Mutations in an antibody Fv designed against Muldoonvirus glutaredoxin

The target was glutaredoxin from Muldoonvirus: MIKVYGLPKRVENCYACKRTRQVLDALGVEYKYHEIYEMAGVISWKPGMRAVMQEARAVHGHSSVPLVYSGDTYVGGLRKLLEHLESLGYDTDI

The starting Fv, numbered sequentially along each chain (H: heavy, L: light; target residues carry no prefix), was: VH: QVQLVQSGAEVKKPGASVKVSCKASGYTGRFSVISWVRQAPGQGLEWMGWIDLGDGVTNYAQKLQGRVTMTTDTSTSTAYMELRSLRSDDTAVYYCARSADPVKLSRILWGRGTLVTVSS VL: DIQMTQSPSSVSASVGDRVTITCRASQGIDDDLAWYQQKPGKAPKLLIYAASKLRSGVPSRFSGSGSGTDFTLTISSLQPEDFATYYCQQYYDFKYTFGGGTKVEIK

Folding the sequences together gives this model.
């Protein structure tokens, strides 16, 4: 199960977050998209998301979005996801 | 097979605009990004920006913001780069390049370049 | 924005020499780095992507290494067709920032 942590879909100012969903959808890969912020007048962390991003930074040096895991295994950002998918036999030049 | 065909050389006066085209012959991919890179005579490569052909999202080099516009015509599989308010230091060869994604370069394909000369 | 500092700006070398070109990023870019070869009048040719991966069809005498901020292109035994200008390019921030180039010339 691919897990993607990224900006809220309605904001759509994260090209890499959007492209990650587009690629996974196009390839038919199952994933969950976790929005890290809540957009209710002010920007605030969704429950648990600050801890997820802080752990990725502390353990993997990953401080950006998208942040991608395969199960509990750290993958990285968009480019690392594309490499991961190709290692599983997907053609990401679609 | 995919080829990138660019429009022919142009000569412009300062203050004019130029619009260079890049046609993807044989393009069949679902995702395509067209990048524009220029090179002044005797100088290095300078990235100008890219455009995602699927949704029209652009990303421009900061120093060209406000002078450059990148567009697409999906019916002809053609990308365009327009540079306005031309100066003599805009004289360069303008390349287009196609990749499936801004971060996936393994199969990047380059056009042959278009010489744009800006002189009075 | 991320700046790419490439060195040397030129190198004079003979056929058979080992040539090393370096590129330094102003901030960490992981391994989001490409190397291009360009001959006069031609478009750039991709040699290496993801810092160390050879593009299909590129001779094995070309190799790339590095991660983070410091990157190296090595030509293990220079051939006559390798006299060209070489550019690094980062793509970490979804912008294609090029280094200034290194011209490899006949000694």
């Amino acid at each position: 199960m691919i897990k993607v942590y990224g900006l809220p879909k309605r904001v759509e100012n994260c090209y890499a977050c959007k492209r990650t969903r587009q690629v996974l959808d196009a390839l038919g890969v199952e994933y969950k998209y976790h929005e890290i912020y809540e957009m209710a007048g002010v920007i605030s962390w969704k429950p648990g998301m600050r801890a997820v991003m802080q752990e990725a930074r502390a353990v993997h040096g990953h401080s950006s979005v998208p942040l991608v895991y395969s199960g509990d295994t750290y993958v990285g950002g968009l480019r690392k996801l594309l490499e991961h998918l190709e290692s599983l036999g997907y053609d990401t030049d679609i | 097979q995919v080829q990138l065909v660019q429009s022919g050389a142009e000569v412009k006066k300062p203050g004019a605009s130029v619009k260079v085209s890049c046609k993807a012959s044989g393009y069949t991919g679902r995702f395509s990004v067209i990048s524009w890179v220029r090179q002044a005579p005797g100088q290095g490569l300078e990235w100008m920006g890219w455009i995602d052909l699927g949704d029209g999202v652009t990303n421009y080099a900061q120093k060209l913001q406000g002078r450059v516009t990148m567009t697409t015509d999906t019916s002809t599989s053609t990308a365009y780069m327009e540079l306005r308010s031309l100066r003599s230091d805009d004289t360069a060869v303008y390349y287009c390049a196609r990749s499936a994604d801004p971060v996936k370069l393994s199969r990047i394909l380059w056009g042959r370049g278009t010489l744009v000369t800006v002189s009075s | 924005d991320i700046q790419m500092t490439q060195s040397p700006s030129s190198v004079s070398a003979s056929v058979g020499d080992r040539v090393t070109i370096t590129c330094r990023a102003s901030q960490g870019i992981d391994d989001d780095l490409a190397w291009y070869q360009q001959k006069p009048g031609k478009a750039p040719k991709l040699l290496i992507y993801a810092a160390s991966k050879l593009r299909s069809g590129v001779p094995s005498r070309f190799s790339g290494s590095g991660s983070g901020t410091d990157f190296t292109l090595t030509i293990s035994s220079l051939q006559p067709e390798d006299f060209a200008t070489y550019y690094c390019q980062q793509y970490y921030d979804f912008k294609y920032t090029f280094g200034g180039g290194t011209k490899v010339e006949i000694k």

All structures and outcomes below were predicted by computer, and none was measured in an experiment.

By the model's reckoning, the H:K104W mutant was a weaker binder than the starting design. In CDR-H3, the lysine had lain against L82 and T92 and formed a salt bridge with E86. Tryptophan covered L82, E83, E86 and T92 and hydrogen-bonded to T92, but could not pair with the charge on E86, and L:D31 now sat near the like-charged E83. In this background, the electrostatic cost apparently outweighed the broader packing.

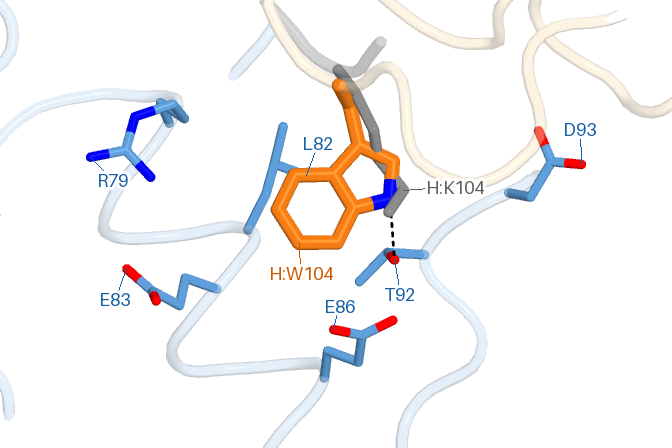
H:K104W with the old side chain in gray, the new one in orange, and target residues including L82, E83, E86 and T92 in blue. Here and below, any dashes link polar atoms that lie close in one sampled model; the text follows the consensus of the predictions, so the two can differ.

For L:D31W/L:Y91W, the likely result was much worse binding. L:D31 in CDR-L1 had formed salt bridges with R79 and K80, while L:Y91 in CDR-L3 had rested against R79. The mutant could not be placed reliably on the target, so its contacts were unknown. Removing an acid and adding bulk beside this basic patch may both have hurt. The starting sequence remained the working design.

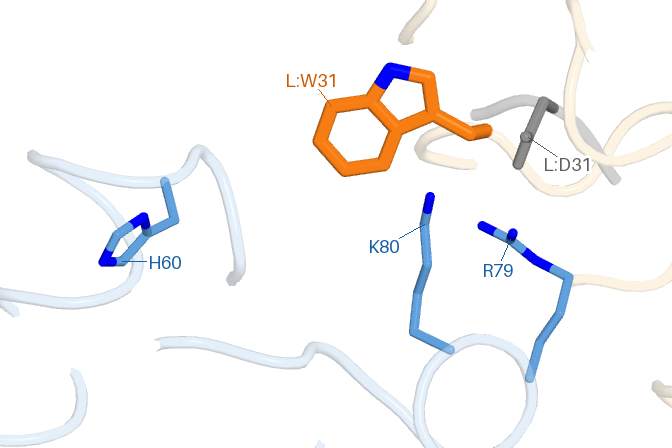
L:D31W near target residues H60, R79 and K80.

Predicted binding after H:F31Y was weaker. The CDR-H1 phenylalanine had touched R19, Q22, V23, A26 and I94. Tyrosine kept the backbone hydrogen bond to I94 but no longer reached V23 or A26, and the salt bridge between H:D52 and R19 disappeared. The added hydroxyl may have kept the ring from settling against the nonpolar residues. Phenylalanine was retained.

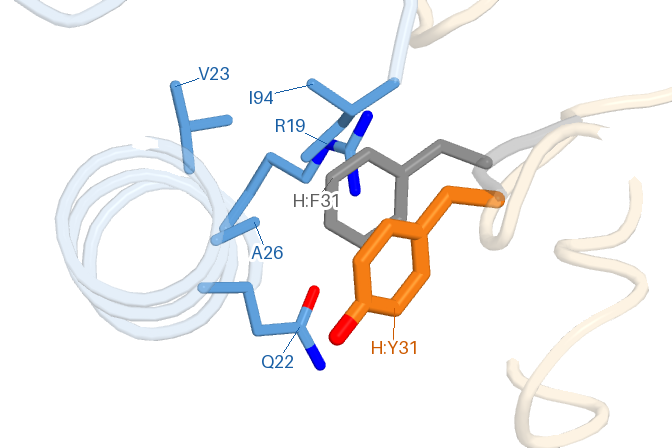
H:F31Y with target residues R19, Q22, V23, A26 and I94.

With H:R30H/H:D52E, the complex was expected to be far less stable. H:R30 in CDR-H1 had contacted A26 and I94, and H:D52 in CDR-H2 had hydrogen-bonded to Y15 and formed a salt bridge with R19. No dependable binding geometry emerged for the mutant. Glutamate preserves the charge but extends it farther, which could have disturbed a close polar fit, although the loss of the arginine could equally have been responsible. Neither mutation was kept.

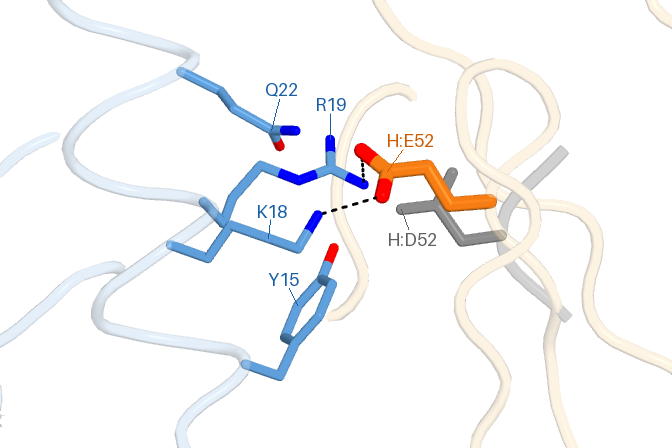
H:D52E with target residues Y15, K18, R19 and Q22.

Modelled binding to the target under H:D101Q was improved. The CDR-H3 aspartate had formed a salt bridge with R19 and touched L82. Glutamine hydrogen-bonded to R19 and packed against both residues. Nearby, H:Y27 gained a hydrogen bond to the I94 backbone, while the H:A100 backbone lost its bond to R19. A longer, neutral amide plausibly suited a site bordered by leucine, since it could engage the arginine without burying a charge. This mutant became the working design.

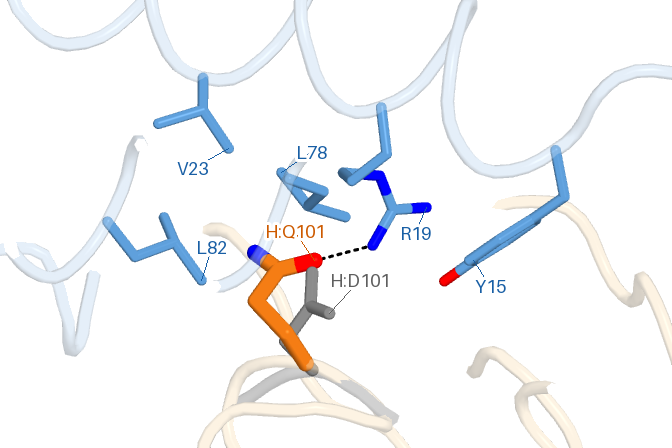
H:D101Q among target residues Y15, R19, V23, L78 and L82.

For H:V57T, the prediction was little or no change in affinity. Valine and threonine, which have nearly the same branched shape, both rested against Y15 from CDR-H2. The hydrogen bond from H:Y27 to I94 was lost without evident cost. Shape seemed to matter more than polarity at this position, and the working design kept valine.

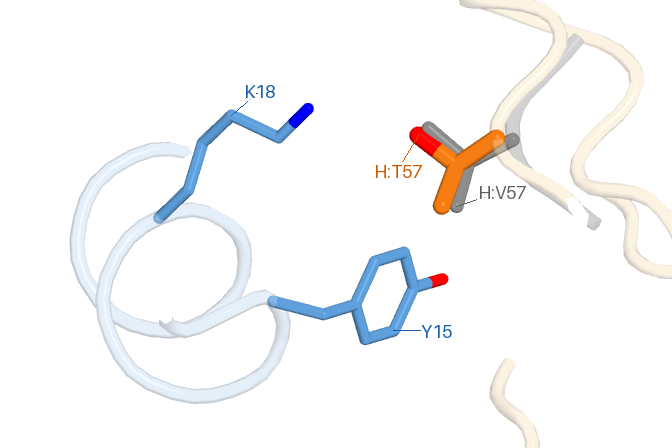
H:V57T beside target residues Y15 and K18.

The model rated L:F94I a much weaker binder than the working design. From CDR-L3, the phenylalanine had packed against Y15, A16 and L78, bringing together separate helical stretches of the target surface. Isoleucine made no consistent contact, and the packing of H:K104 on L82 and of L:Y91 on R79 also lapsed. Hydrophobicity alone was evidently insufficient, and the reach and flat face of the ring probably mattered. The mutation was discarded.

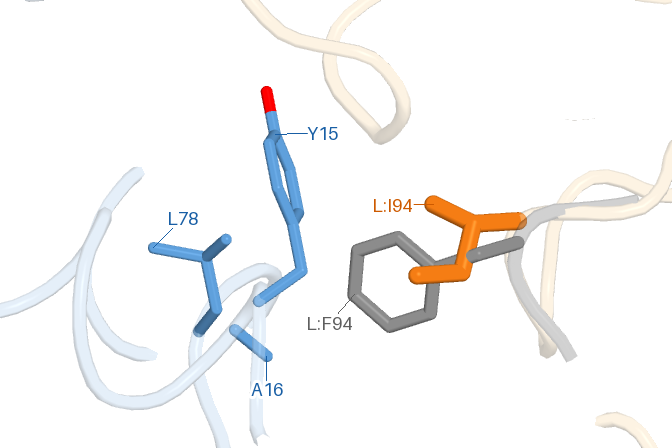
L:F94I with target residues Y15, A16 and L78.

The likely effect of H:F31H/L:Y92I was better binding. Histidine gave up the broad contacts of phenylalanine, touching only R19 but adding a hydrogen bond to it. The neighboring H:R30 left A26 and gained a salt bridge with D93, and backbone hydrogen bonds between CDR-H1 and I94 were lost. Position L:92 in CDR-L3 had no lasting target contact before or after. The visible changes centered on CDR-H1, but the gain could not be assigned to either mutation alone. Both entered the working design.

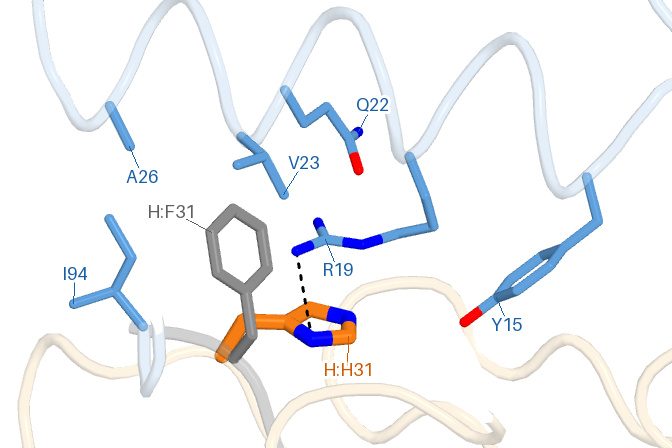
H:F31H with target residues including R19, Q22, V23, A26 and I94.

Computed binding after H:R98Q was about the same. In the working design, this arginine at the base of CDR-H3 formed a salt bridge with D93, whereas glutamine did not engage the target. H:R107 also lost a salt bridge with D91, and H:H31 lost its hydrogen bond to R19. Meanwhile H:H31 reached I94, H:K104 hydrogen-bonded to T92 and L:D30 paired with K80, which may have offset the losses. Arginine was retained.

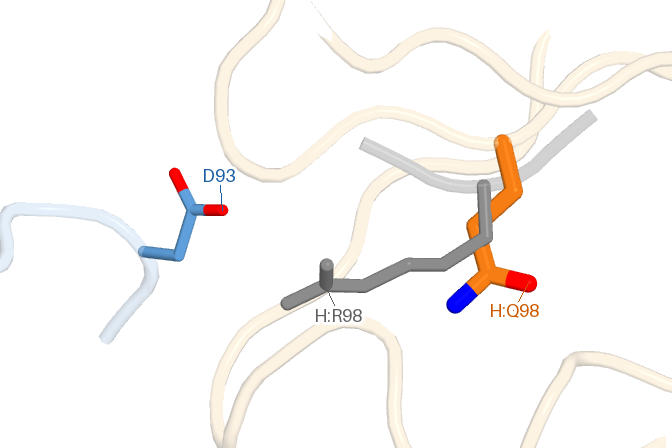
H:R98Q near target residue D93.

On acquiring H:W50S, the binder was predicted to form a far less stable complex. The CDR-H2 tryptophan had packed against Y15, which serine was too small to reach. H:R30 and H:R98 also lost their salt bridges with D93. New hydrogen bonds from H:Q101 and H:K104 to T92 did not make up the difference, suggesting that the large ring both covered Y15 and helped set the orientation of the Fv. The working design was unchanged.

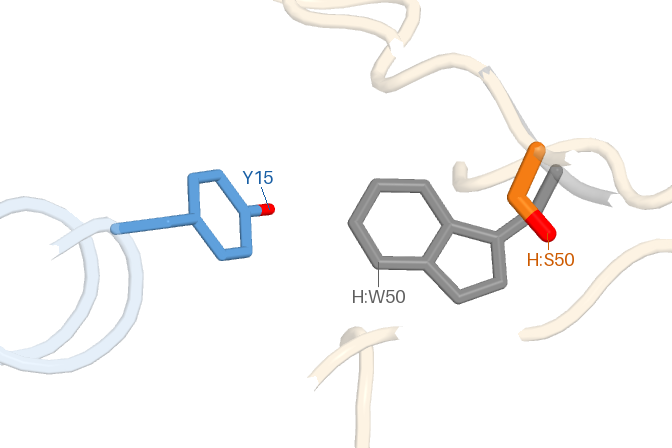
H:W50S beside target residue Y15.

Binding under L:Y91R was impaired in the prediction. Tyrosine had lain against R79, but arginine held no stable contact with the target, and L:F94 lost touch with L78. H:Q101 gained a hydrogen bond to the T92 backbone. An aromatic ring can pack favorably along an arginine side chain, whereas another positive charge would probably be repelled. Tyrosine stayed in place.

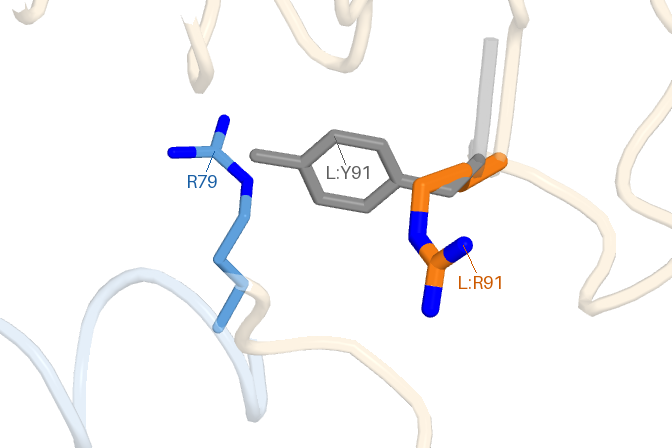
L:Y91R beside target residue R79.

L:A50S registered as probably neutral for affinity. The CDR-L2 alanine had only grazed R79 and E83, and serine added a hydrogen bond to E83. Such a bond may yield little when it merely replaces interactions with water. The mutation was not carried forward.

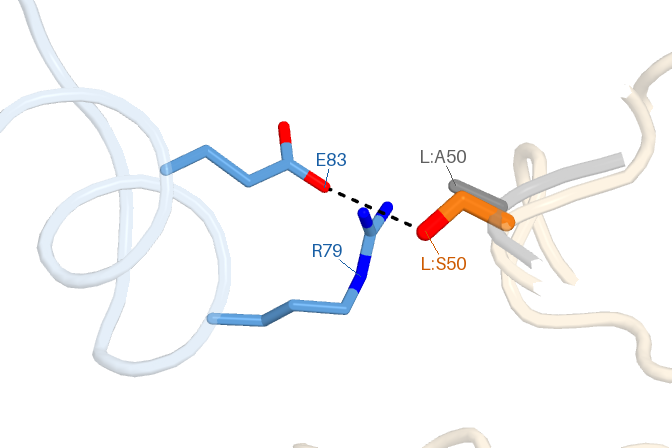
L:A50S with target residues R79 and E83.

According to the model, the H:R98N mutant bound far more weakly than the working design. Asparagine lost the salt bridge with D93 and made no regular target contact, while H:K104 lost its packing on T92 and H:R107 its salt bridge with D91. The tolerated glutamine had shared these losses, so they did not explain the result alone. Asparagine brought none of the compensating contacts, perhaps because the shorter side chain supported the loop differently. H:R98 was kept.

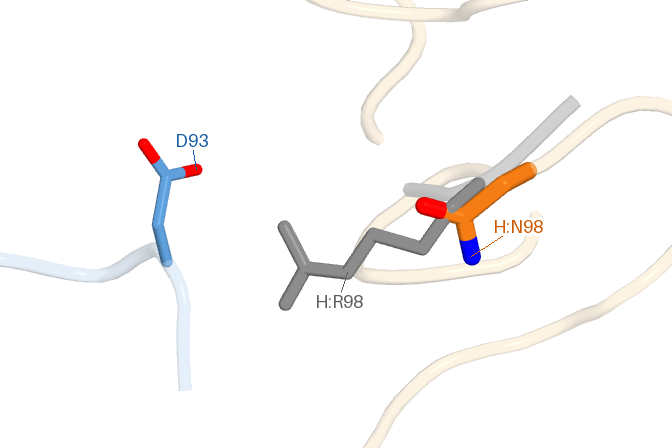
H:R98N near target residue D93.

For H:R30S/H:V103N, the expectation was worse binding. H:R30 had by now formed salt bridges with D91 and D93 and a hydrogen bond to the D93 backbone, but serine only brushed D93. In CDR-H3, H:V103 had packed against L78 and R79, whereas asparagine made only glancing contact there and with L82. H:Q101 also lost its packing on L82, and L:Y91 on R79. Lost charge pairing and poorer nonpolar packing were both plausible causes, and neither mutation was adopted.

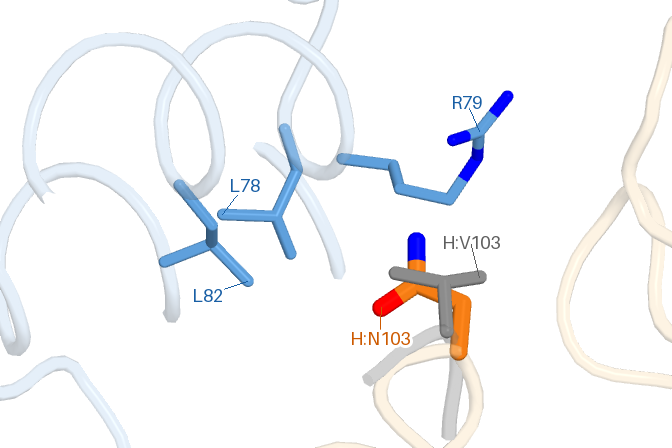
H:V103N with target residues L78, R79 and L82.

When H:K104W was introduced into the current working design, predicted binding was stronger. Tryptophan again exchanged the E86 salt bridge for packing on L82, E83, E86 and T92 and a hydrogen bond to T92, but this time it also reached R79. There were still costs: L:D31 approached E83, L:K53 went from a salt bridge to simple contact with E83, and H:R107 lost its pairing with D91. The intervening H:D101Q, H:F31H and L:Y92I mutations may have let the ring seat more fully than in the starting design. The mutation joined the working design.

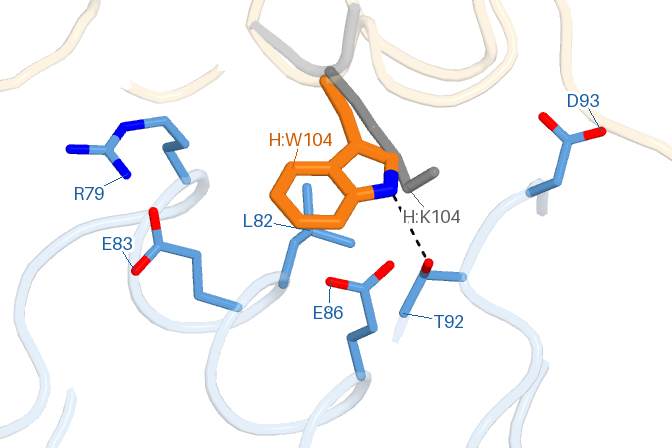
H:K104W with target residues including R79, L82, E83, E86 and T92.

With H:H31Y, the modelled complex was much less stable. Tyrosine touched R19, Q22 and I94 but lacked the histidine's hydrogen bond to R19. H:Q101 lost a hydrogen bond to the I94 backbone, and restoration of the salt bridge between H:D52 and R19 did not compensate. Tyrosine had now fared worse than both phenylalanine and histidine, suggesting that its greater length fitted this site poorly. Histidine was retained.

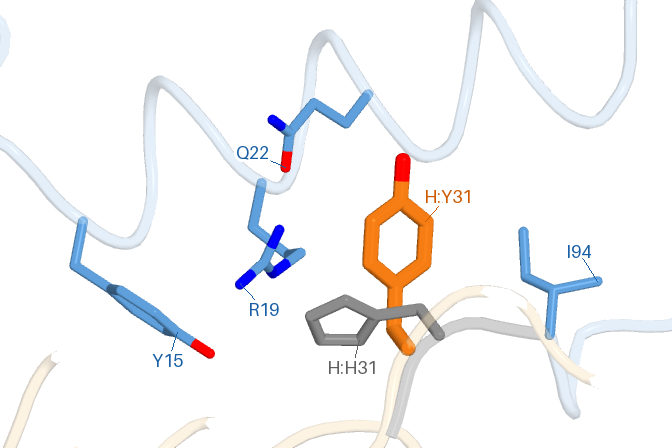
H:H31Y with target residues Y15, R19, Q22 and I94.

Binding to the target under H:W50T/L:K53N was predicted to be severely impaired. H:W50 had covered Y15, and L:K53 in CDR-L2 had rested against E83. The mutant's position on the target was too uncertain for contacts to be assigned. Given the result with H:W50S, removal of the tryptophan was a plausible cause, although a contribution from L:K53N could not be excluded. The working design stood.

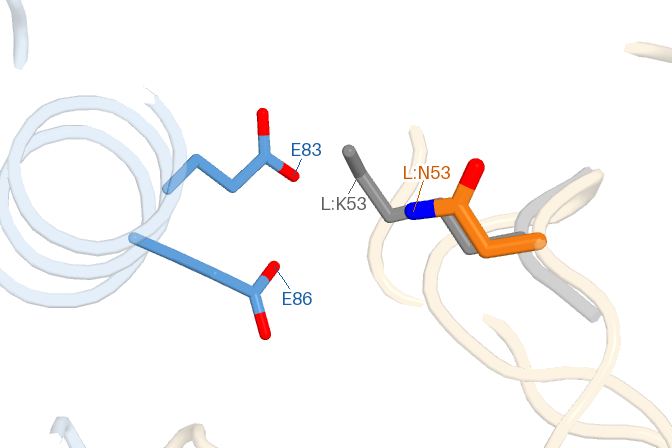
L:K53N, overlaid on the earlier design's pose, near target residues E83 and E86.

The best design carried H:F31H/H:D101Q/H:K104W/L:Y92I. It had a confidently modelled interface and was predicted to bind far better than the starting Fv.

Its sequence was: VH: QVQLVQSGAEVKKPGASVKVSCKASGYTGRHSVISWVRQAPGQGLEWMGWIDLGDGVTNYAQKLQGRVTMTTDTSTSTAYMELRSLRSDDTAVYYCARSAQPVWLSRILWGRGTLVTVSS VL: DIQMTQSPSSVSASVGDRVTITCRASQGIDDDLAWYQQKPGKAPKLLIYAASKLRSGVPSRFSGSGSGTDFTLTISSLQPEDFATYYCQQYIDFKYTFGGGTKVEIK

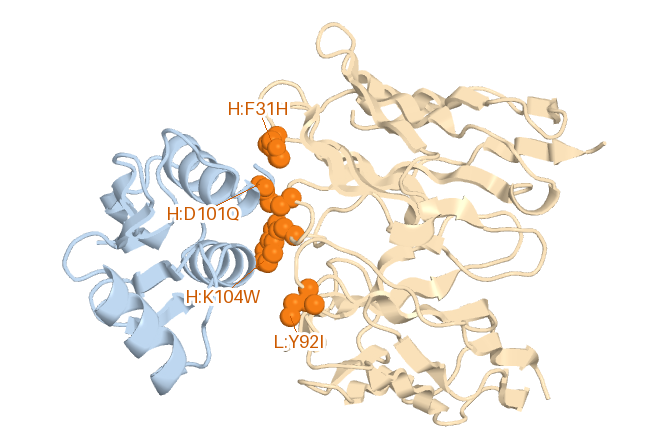
The final complex, with the target in pale blue, the binder in pale orange and side chains that differ from the start as orange spheres.

Overall, the predictions favored large aromatic side chains at H:W50, against Y15, and at L:F94, against Y15, A16 and L78. At R19 they favored neutral hydrogen-bonding partners, with glutamine at H:101 and histidine at H:31, although histidine's advantage over phenylalanine was seen only together with L:Y92I. The helix spanning L78 to E86 was best met by tyrosine at L:91 and tryptophan at H:104, the latter only after other mutations were in place, with nonpolar H:V103 alongside.

Complementary charges surrounded this packing in the best model. H:D55 faced K18, L:D31 and L:D32 faced the basic R79 and K80 patch, and H:R30 and H:R98 faced the acidic D91 and D93 loop, though most of these pairings were not tested individually. Threonine at H:57, serine at L:50 and glutamine at H:98 were tolerated without gain. The predictions argued against a small residue at H:50, isoleucine at L:94, tyrosine at H:31, asparagine at H:98, and a positive charge at L:91 facing R79.